Designing a nanobody against a Clostridium substrate-binding protein

A protein surface that mixes charged groups with oily side chains poses an awkward chemical problem. A binder gains by covering the oily parts, but every charge it takes out of water needs a new partner. Here the surface belongs to an ABC transporter substrate-binding protein from Clostridium, possibly just one domain of it, and the binder is a nanobody.

The target sequence: MFNRIITRFVSRKGIVIKNLKDLSGKKIAVPQFGNTQDLTLRKILSDNGLKDKTKGGTVEVRQAANADILALLQKGDIDAALVPEPWGSRLIKEKSANIILDYKDVFR

The starting nanobody: EVQLVESGGGLVQPGGSLRLSCAASGFTFDDVNMAWFRQAPGKEREFVAESYDPDNIYYGASVVGRFTMSRDDSKNTVYLQMNSLRAEDTAVYYCAALDLSAEEEASYYWGQGTLVTVSS

In silico complex, binder last:
Amino acid sequence: MFNRIITRFVSRKGIVIKNLKDLSGKKIAVPQFGNTQDLTLRKILSDNGLKDKTKGGTVEVRQAANADILALLQKGDIDAALVPEPWGSRLIKEKSANIILDYKDVFR
Amino acid sequence: EVQLVESGGGLVQPGGSLRLSCAASGFTFDDVNMAWFRQAPGKEREFVAESYDPDNIYYGASVVGRFTMSRDDSKNTVYLQMNSLRAEDTAVYYCAALDLSAEEEASYYWGQGTLVTVSS
């Protein structure tokens, strides 16, 4: 049964995002403006009192293809990304990114 | 063909324990996340646990500290140990697999579910 896009929110190694307000000042990629990941990110920012820089906020939202996310995270060109599966889980299993846990109320 | 078959559901008293199993076939565990979800009557399906690897497992807030997921990749089987059960844990429990080898977008494959009823 295949019918819903599963979105993961991941961050690069080397930064600490303990809660969603920590996204202030961060560079965050989505695959395409206007898609599920972008709309999800916009809602997350709004719910936490944050805005995209183009709306006068502190968060830089960029468009980047799913396949480019690893390189961008490793270089520090972005701090985080929302991606559809399997892209998020591949990064987690490779130990190349961290899950942002506060996003879905998940715990270790 | 991908198949997920849950077992171990039943009737248990509050405070009791149950262990669920999920036998998987049609794929290798190297390329999947395995997960448990549940659906109570009249509610949306709820995340319970997800295993990226045998040692990398995450839990939903409502079950953390009470439920333990384990994964035996050599047997293509996952388990859910449910302790300190409460009436609100009553649900159909689903095993799920997320295929990480998909080229663009992946979705969960779902089992048929096994009913757990926690009642006096």
């Amino acid at each position: 049964m295949f019918n819903r896009i599963i979105t993961r929110f991941v961050s690069r190694k080397g930064i600490v995002i303990k809660n969603l307000k920590d996204l202030s000042g961060k560079k965050i990629a989505v695959p395409q403006f206007g898609n599920t990941q972008d709309l999800t990110l916009r809602k997350i920012l709004s719910d936490n009192g944050l805005k995209d820089k183009t709306k006068g906020g502190t968060v830089e939202v960029r468009q980047a293809a799913n396949a480019d996310i690893l390189a961008l995270l490793q270089k520090g060109d972005i701090d985080a990304a929302l991606v559809p599966e399997p892209w998020g889980s591949r990064l987690i299993k490779e130990k190349s990114a961290n899950i942002i846990l506060d996003y879905k109320d998940v715990f270790r | 063909e991908v198949q997920l078959v849950e077992s171990g559901g039943g009737l248990v008293q509050p405070g009791g324990s149950l262990r669920l199993s999920c036998a998987a076939s049609g794929f290798t565990f190297d390329d999947v996340n395995m997960a448990w979800f549940r659906q109570a009557p009249g509610k949306e399906r709820e995340f319970v646990a997800e295993s990226y690897d045998p040692d990398n497992i995450y839990y939903g807030a409502s079950v953390v500290g009470r439920f333990t997921m384990s994964r035996d990749d050599s047997k293509n089987t996952v388990y859910l140990q449910m302790n300190s059960l409460r009436a609100e844990d009553t649900a159909v429990y689903y095993c799920a697999a997320l295929d990480l080898s998909a080229e663009e977008e992946a979705s969960y494959y779902w089992g048929q579910g096994t009913l757990v009823t926690v009642s006096s």

All structures and binding effects below are computed predictions, and none is an experimental measurement. Residues are numbered sequentially along each chain, without an antibody numbering scheme. Each round mutates the running best, which begins as the starting nanobody and is replaced only by a variant predicted to beat it.

In round 1, when it comes to E104D+Y109L, predicted binding gets worse. In the binder's CDR3 loop, Glu104 makes a backbone hydrogen bond to target Trp87, whereas the shorter Asp only grazes that area. Binder position 109 has no lasting contact either way, so suspicion falls on Asp104, though the mutations are not tested apart.

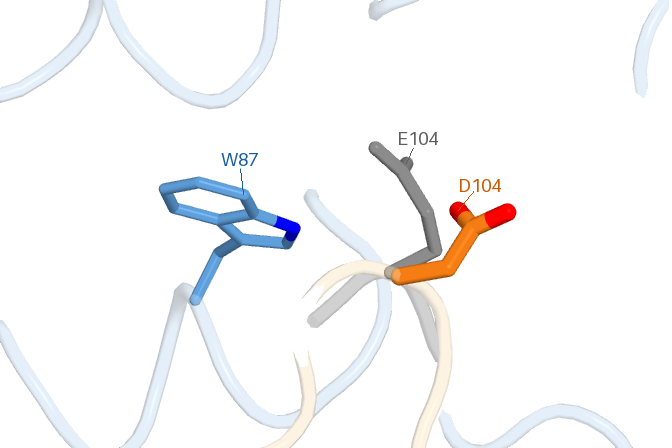
E104D beside target Trp87, with the old side chain in gray, the new one in orange and the target in blue. Only one of the repeated predictions is pictured each time, with dashes for its possible hydrogen bonds; the text follows the consensus of the predictions, so the two can differ.

Round 2 compares N33V+Y52F with the running best, and the computed outcome is positive for binding. In CDR1, Val33 gives up the hydrogen bond Asn made to target Ser89. In CDR2, Phe52 keeps the tyrosine's contacts with target Ser89, Ile92, Lys93 and Ile99. Shedding polar groups may make this patch cheaper to bury, but neither mutation can take sole credit. Both are carried forward.

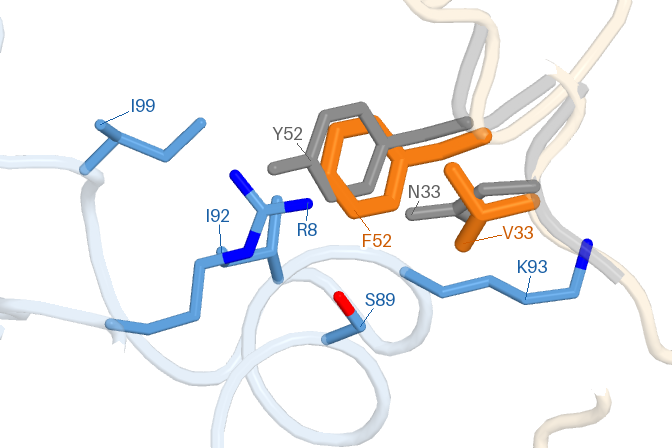
N33V+Y52F with target Arg8, Ser89, Ile92, Lys93 and Ile99.

When introduced in round 3, E105Y improves predicted binding and joins the running best. The binder's Glu105 lay against target Ile5, while Tyr rests on target Pro84, and the backbone bond from binder Glu104 to target Trp87 reappears. Aromatic rings sit well on proline, and removing a negative charge near target Glu85 may also help.

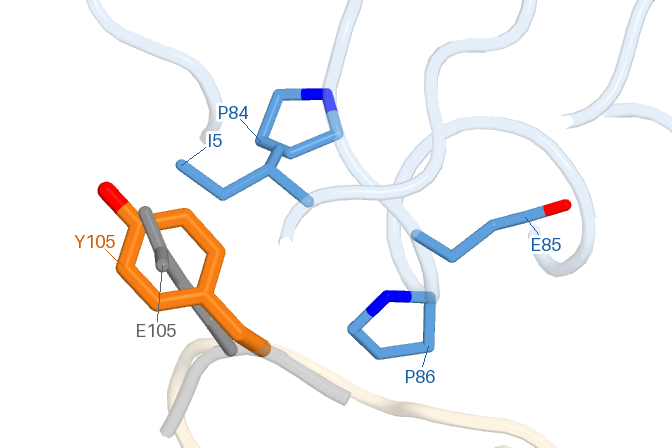
E105Y with target Ile5, Pro84, Glu85 and Pro86.

With Y105N in place in round 4, modelled binding is about the same as for the running best, so Tyr stays. Asn trades the packing on target Pro84 for a hydrogen bond between its backbone and that of target Glu85, and the bond to target Trp87 goes. Since a small neutral residue serves about as well, the previous gain may owe more to losing the charge than to adding the ring.

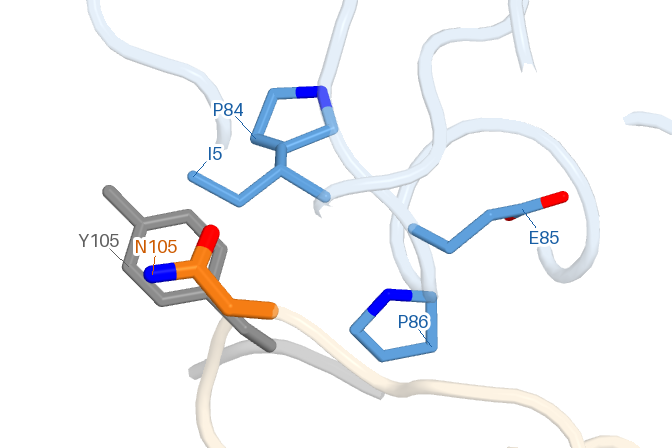
Y105N with target Ile5, Pro84, Glu85 and Pro86.

The F52D+S107W variant of round 5, set against the running best, is predicted to be a far weaker binder. It cannot be placed reliably on the target, so its contacts are unknown. Asp52 would put a charge where the binder's ring covered target Ser89, Ile92 and Lys93, and Trp107 would add bulk where Ser only brushed target Arg4 and Ile6. Either could be responsible.

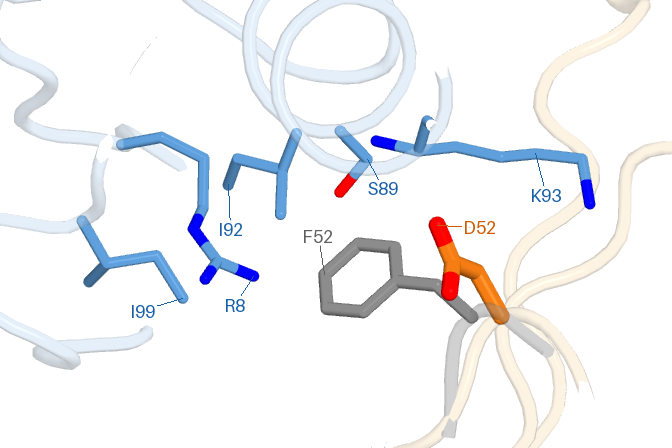
F52D laid onto the earlier pose, near target Ser89, Ile92 and Lys93.

Round 6 changes the binder by Y58W+L98F+A106S. The predicted outcome is a steep decline. Trp58 still covers target Ile92 and Ile99, and Phe98 still meets target Glu85. Ser106, however, loses the alanine's backbone pairing with target Glu85 and its packing on that residue and Pro86. The bond to target Trp87 also goes, suggesting that CDR3 is unseated.

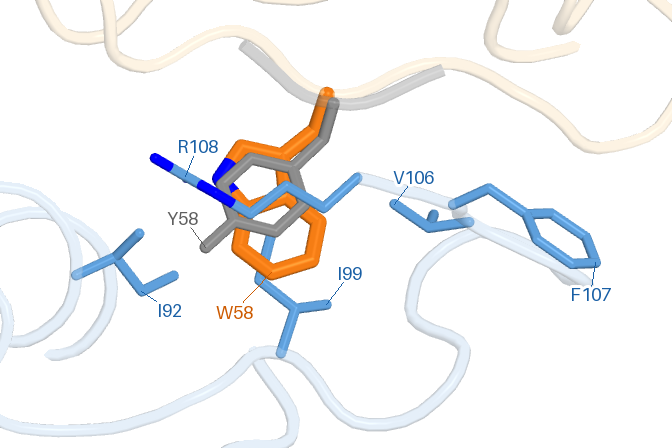
Y58W with target Ile92, Ile99, Val106, Phe107 and Arg108.

As for Y58I+L98F+E104W in round 7, predicted binding gets much worse, and no trustworthy complex emerges. The original residues touched target Ile92 and Ile99, Glu85, and Trp87, respectively. L98F has now appeared in two large losses, hinting that a ring fits poorly there, although it had company both times.

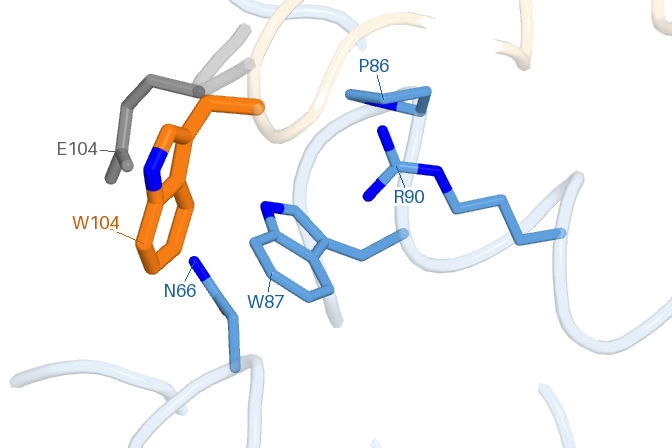
E104W laid onto the earlier pose, near target Pro86, Trp87 and Arg90.

Round 8 sets D53S+Y105D+A106G against the running best, and the computed result is negative for binding. Ser53 loses the salt bridge to target Lys93, though binder Asp55 finds one with target Lys95. Gly106 keeps the backbone bond to target Glu85 but has no methyl group to pack with. Asp105 moves from target Pro84 to Ile5 and restores a possibly unwelcome charge.

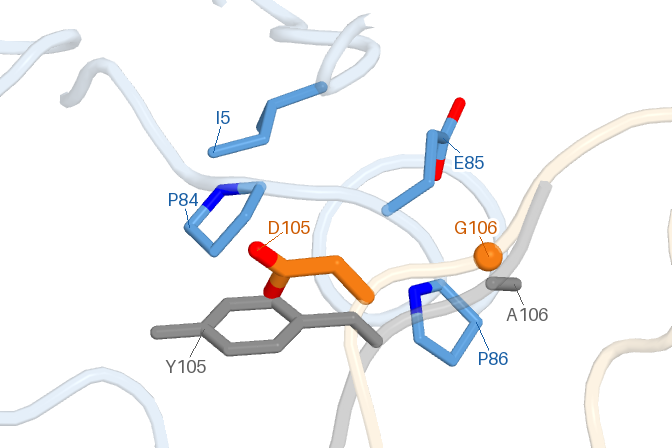
Y105D+A106G with target Ile5, Pro84, Glu85 and Pro86.

Introduced in round 9, V32Y+F52Y+Y105E impairs predicted binding. Binder position 32 stays out of steady contact, while the other mutations restore starting residues. Tyr52 adds hydrogen bonds to target Arg8 and Ser89, but the nanobody shifts, losing the bond to target Trp87 and the packing of its Ala106 on target Glu85. New hydrogen bonds need not mean a better interface.

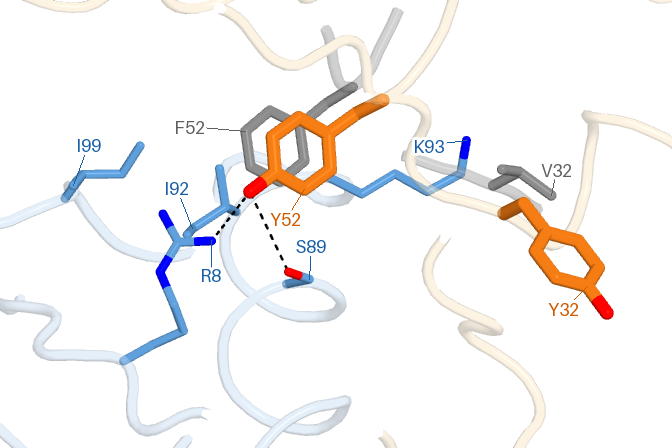
V32Y+F52Y with target Arg8, Ser89, Ile92, Lys93 and Ile99.

With Y58G+L98I+A106K in place in round 10, binding is expected to be far weaker than for the running best. Gly58 has no side chain to cover target Ile92 and Ile99. Ile98 still touches target Glu85, while Lys106 keeps its backbone bond to that residue but stops packing on it. The binder changes position, plausibly through both lost oily contact and added bulk.

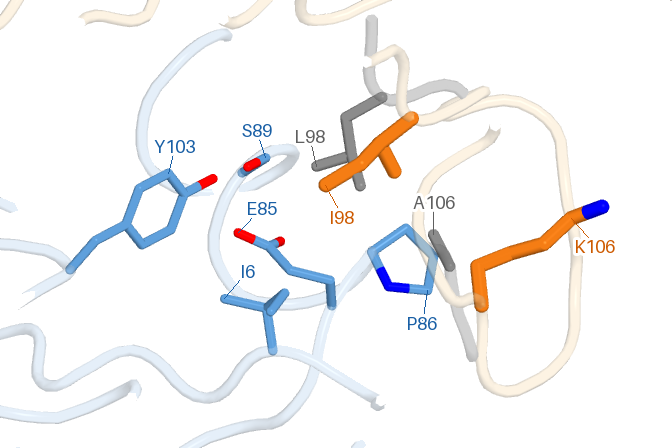
L98I+A106K with target Ile6, Glu85, Pro86, Ser89 and Tyr103.

Round 11's L100P+Y105R+Y108D variant is modelled as a far weaker binder than the running best, with no dependable placement. Binder Leu100 had lain against target Ser89 and Lys93, its backbone bonded to target Arg90, and binder Tyr108 had covered target Ile6 and Lys104. Proline could distort the loop and Asp offers little packing surface, but the causes cannot be separated.

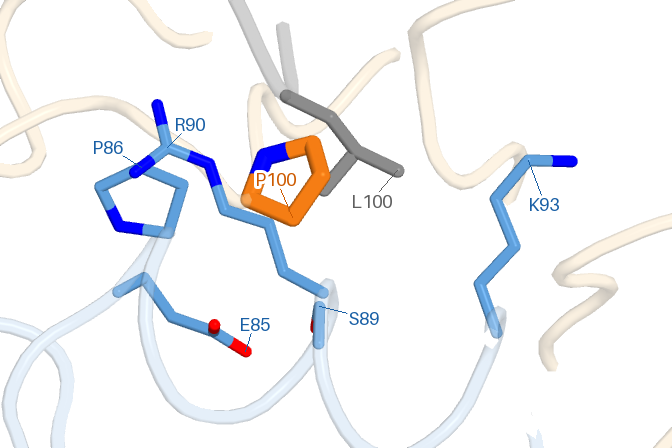
L100P laid onto the earlier pose, near target Ser89, Arg90 and Lys93.

Round 12 makes one mutation, E103P. The predicted outcome for binding is no change, and Glu stays. Both residues only skim target Trp87, which may be why this CDR3 position can lose a charge and accept a rigid ring.

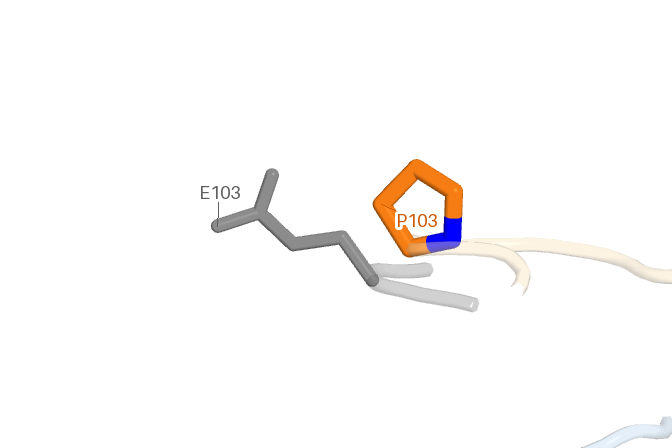
E103P in close-up, with no target residue near enough to draw.

When it comes to Y58I+A102V+A106Y in round 13, computed binding gets worse. Ile58 trades target Ile92 for Leu101 while keeping Ile99. Val102 loses the backbone bond to target Arg90, and Tyr106 lies on target Glu85 and Pro86 without the backbone pairing. The nanobody also shifts, so larger side chains may be keeping CDR3 from a close approach.

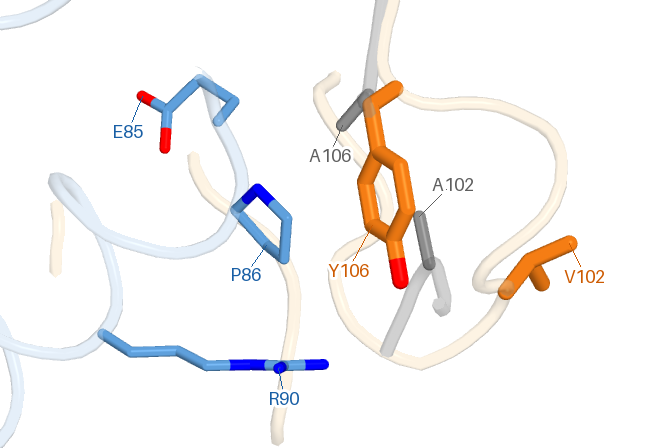
A102V+A106Y with target Glu85, Pro86 and Arg90.

Round 14 weighs L98V against the running best, and the computed effect on binding is negative. Val touches target Glu85 as Leu did, and other binder residues even gain packing, so the contacts do not explain the loss. Leucine's longer reach may simply fit better.

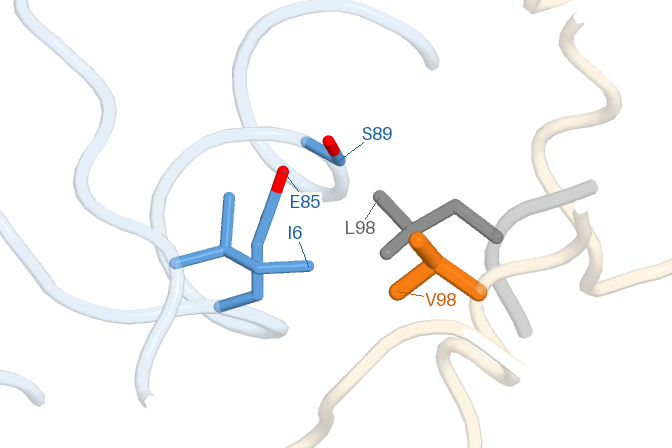
L98V with target Ile6, Glu85 and Ser89.

Brought into the binder in round 15, D53M+D99Y+E103W severely impairs predicted binding, leaving no credible bound structure. Met53 cannot make the aspartate's salt bridge to target Lys93. The other mutations put large rings where acids only grazed target Pro86 and Trp87, so crowding is another possible cause.

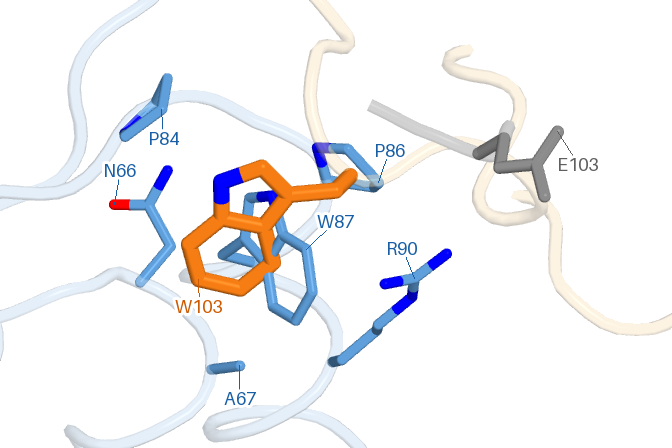
E103W laid onto the earlier pose, near target Pro84, Pro86, Trp87 and Arg90.

With L100R+Y108N in place in round 16, modelled binding is far weaker than for the running best, and the arrangement is again uncertain. Arg100 would bring positive charge to where Leu met target Arg90 and Lys93, while Asn108 removes the ring from target Ile6. As in round 11, these binder positions change together, so neither can be blamed alone.

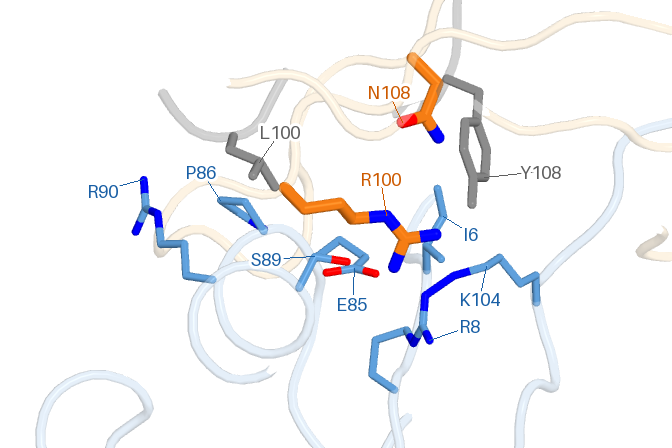
L100R+Y108N laid onto the earlier pose, near target Ile6, Ser89, Arg90 and Lys104.

The Y59E+S101T+E104Q variant of round 17 is predicted to be a stronger binder and becomes the running best. Binder position 59 has no lasting contact before or after, Thr101 brushes target Arg90 as Ser did, and Gln104 loses the backbone bond to target Trp87. These contacts do not account for the gain, but they suggest that this bond is dispensable.

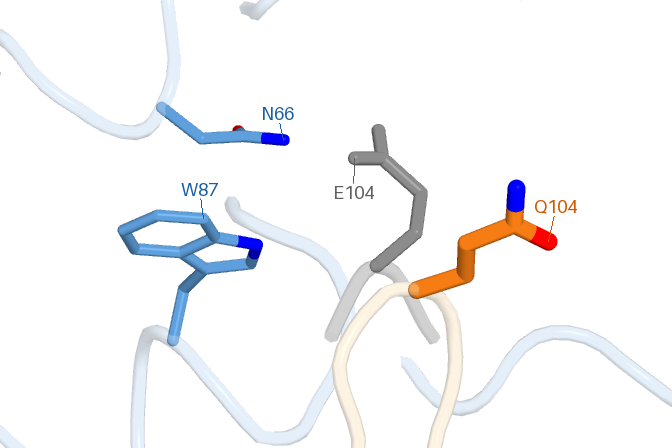
E104Q with target Asn66 and Trp87.

In round 18 the mutation is Y58R. Predicted binding shows no real change, so Tyr is kept. Arg lies against target Ile99 as the ring did, presumably using its long carbon stem, although it brings a like charge close to target Arg8.

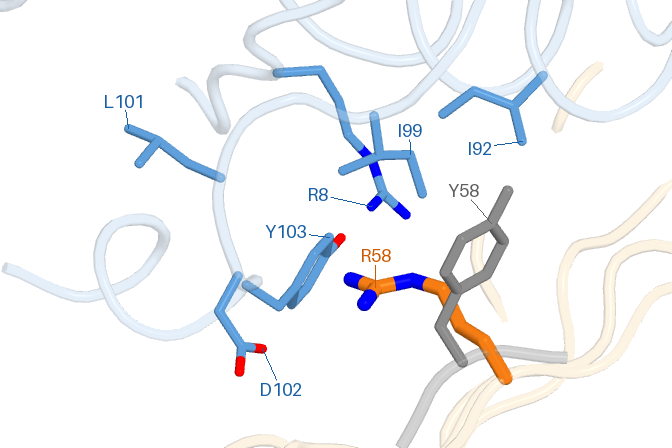
Y58R with target Arg8, Ile92, Ile99 and Asp102.

As for D53S+P54E+Q104E in round 19, predicted binding stays about where it was, and the running best is unchanged. Ser53 gives up the salt bridge to target Lys93, Glu54 finds no steady partner, and Glu104 skims the target as Gln did. New hydrogen bonds from binder Asp30 to target Lys93, and from binder Tyr58 and Ala61 to target Asp102, may compensate.

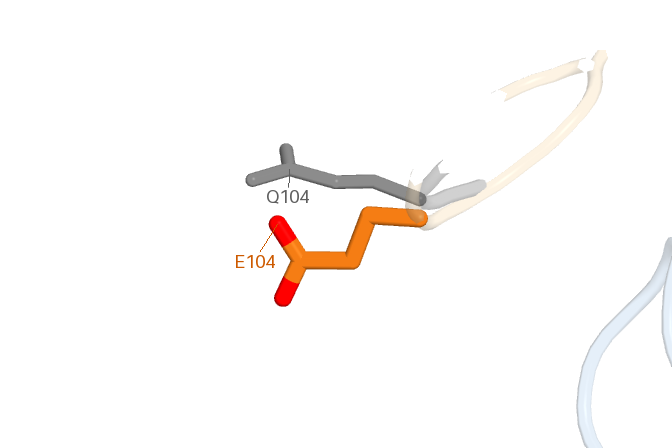
Q104E in close-up, with no target residue near enough to draw.

The best design overall is the one from round 17, carrying N33V+Y52F+Y59E+S101T+E104Q+E105Y. It is predicted to bind far better than the start, with moderate confidence in the modelled interface.

Its sequence: EVQLVESGGGLVQPGGSLRLSCAASGFTFDDVVMAWFRQAPGKEREFVAESFDPDNIYEGASVVGRFTMSRDDSKNTVYLQMNSLRAEDTAVYYCAALDLTAEQYASYYWGQGTLVTVSS

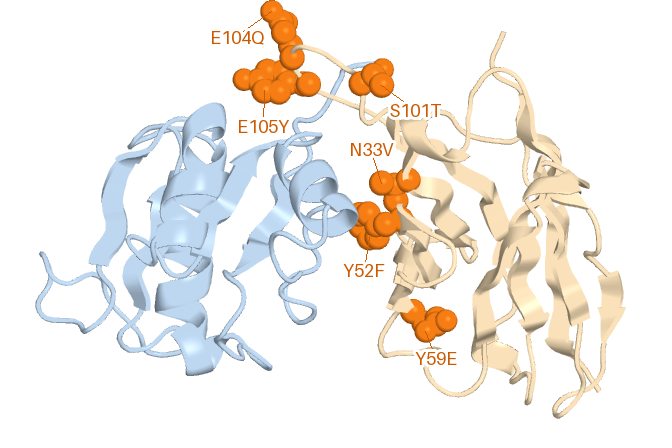
The final complex, with the target in pale blue, the binder in pale orange and side chains that differ from the start as orange spheres.

The predictions favor a binder that lays nonpolar side chains along the target helix bearing Ser89, Arg90, Ile92 and Lys93. Binder Phe52 and Leu100 do that job, while the backbone at binder positions 100 and 102 bonds to target Arg90. Beside target Glu85 and Pro86, they favor Leu over Val at binder position 98, a small Ala at 106 that allows both packing and backbone pairing, and a neutral Tyr or Asn at 105.

Around this core, binder Tyr108 covers target Ile6, and binder position 58 reaches target Ile99 with either Tyr or Arg. Binder Glu50, never varied here, pairs with target Arg8, and binder Asp53 pairs with target Lys93, though that bridge looks replaceable. The predictions argue against an acid at binder position 105. More tentatively, because the mutations came in groups, they also disfavor a charge at 52, Pro or Arg at 100, a ring at 98, replacing Ala106, and cutting back the side chains at 58 or 108.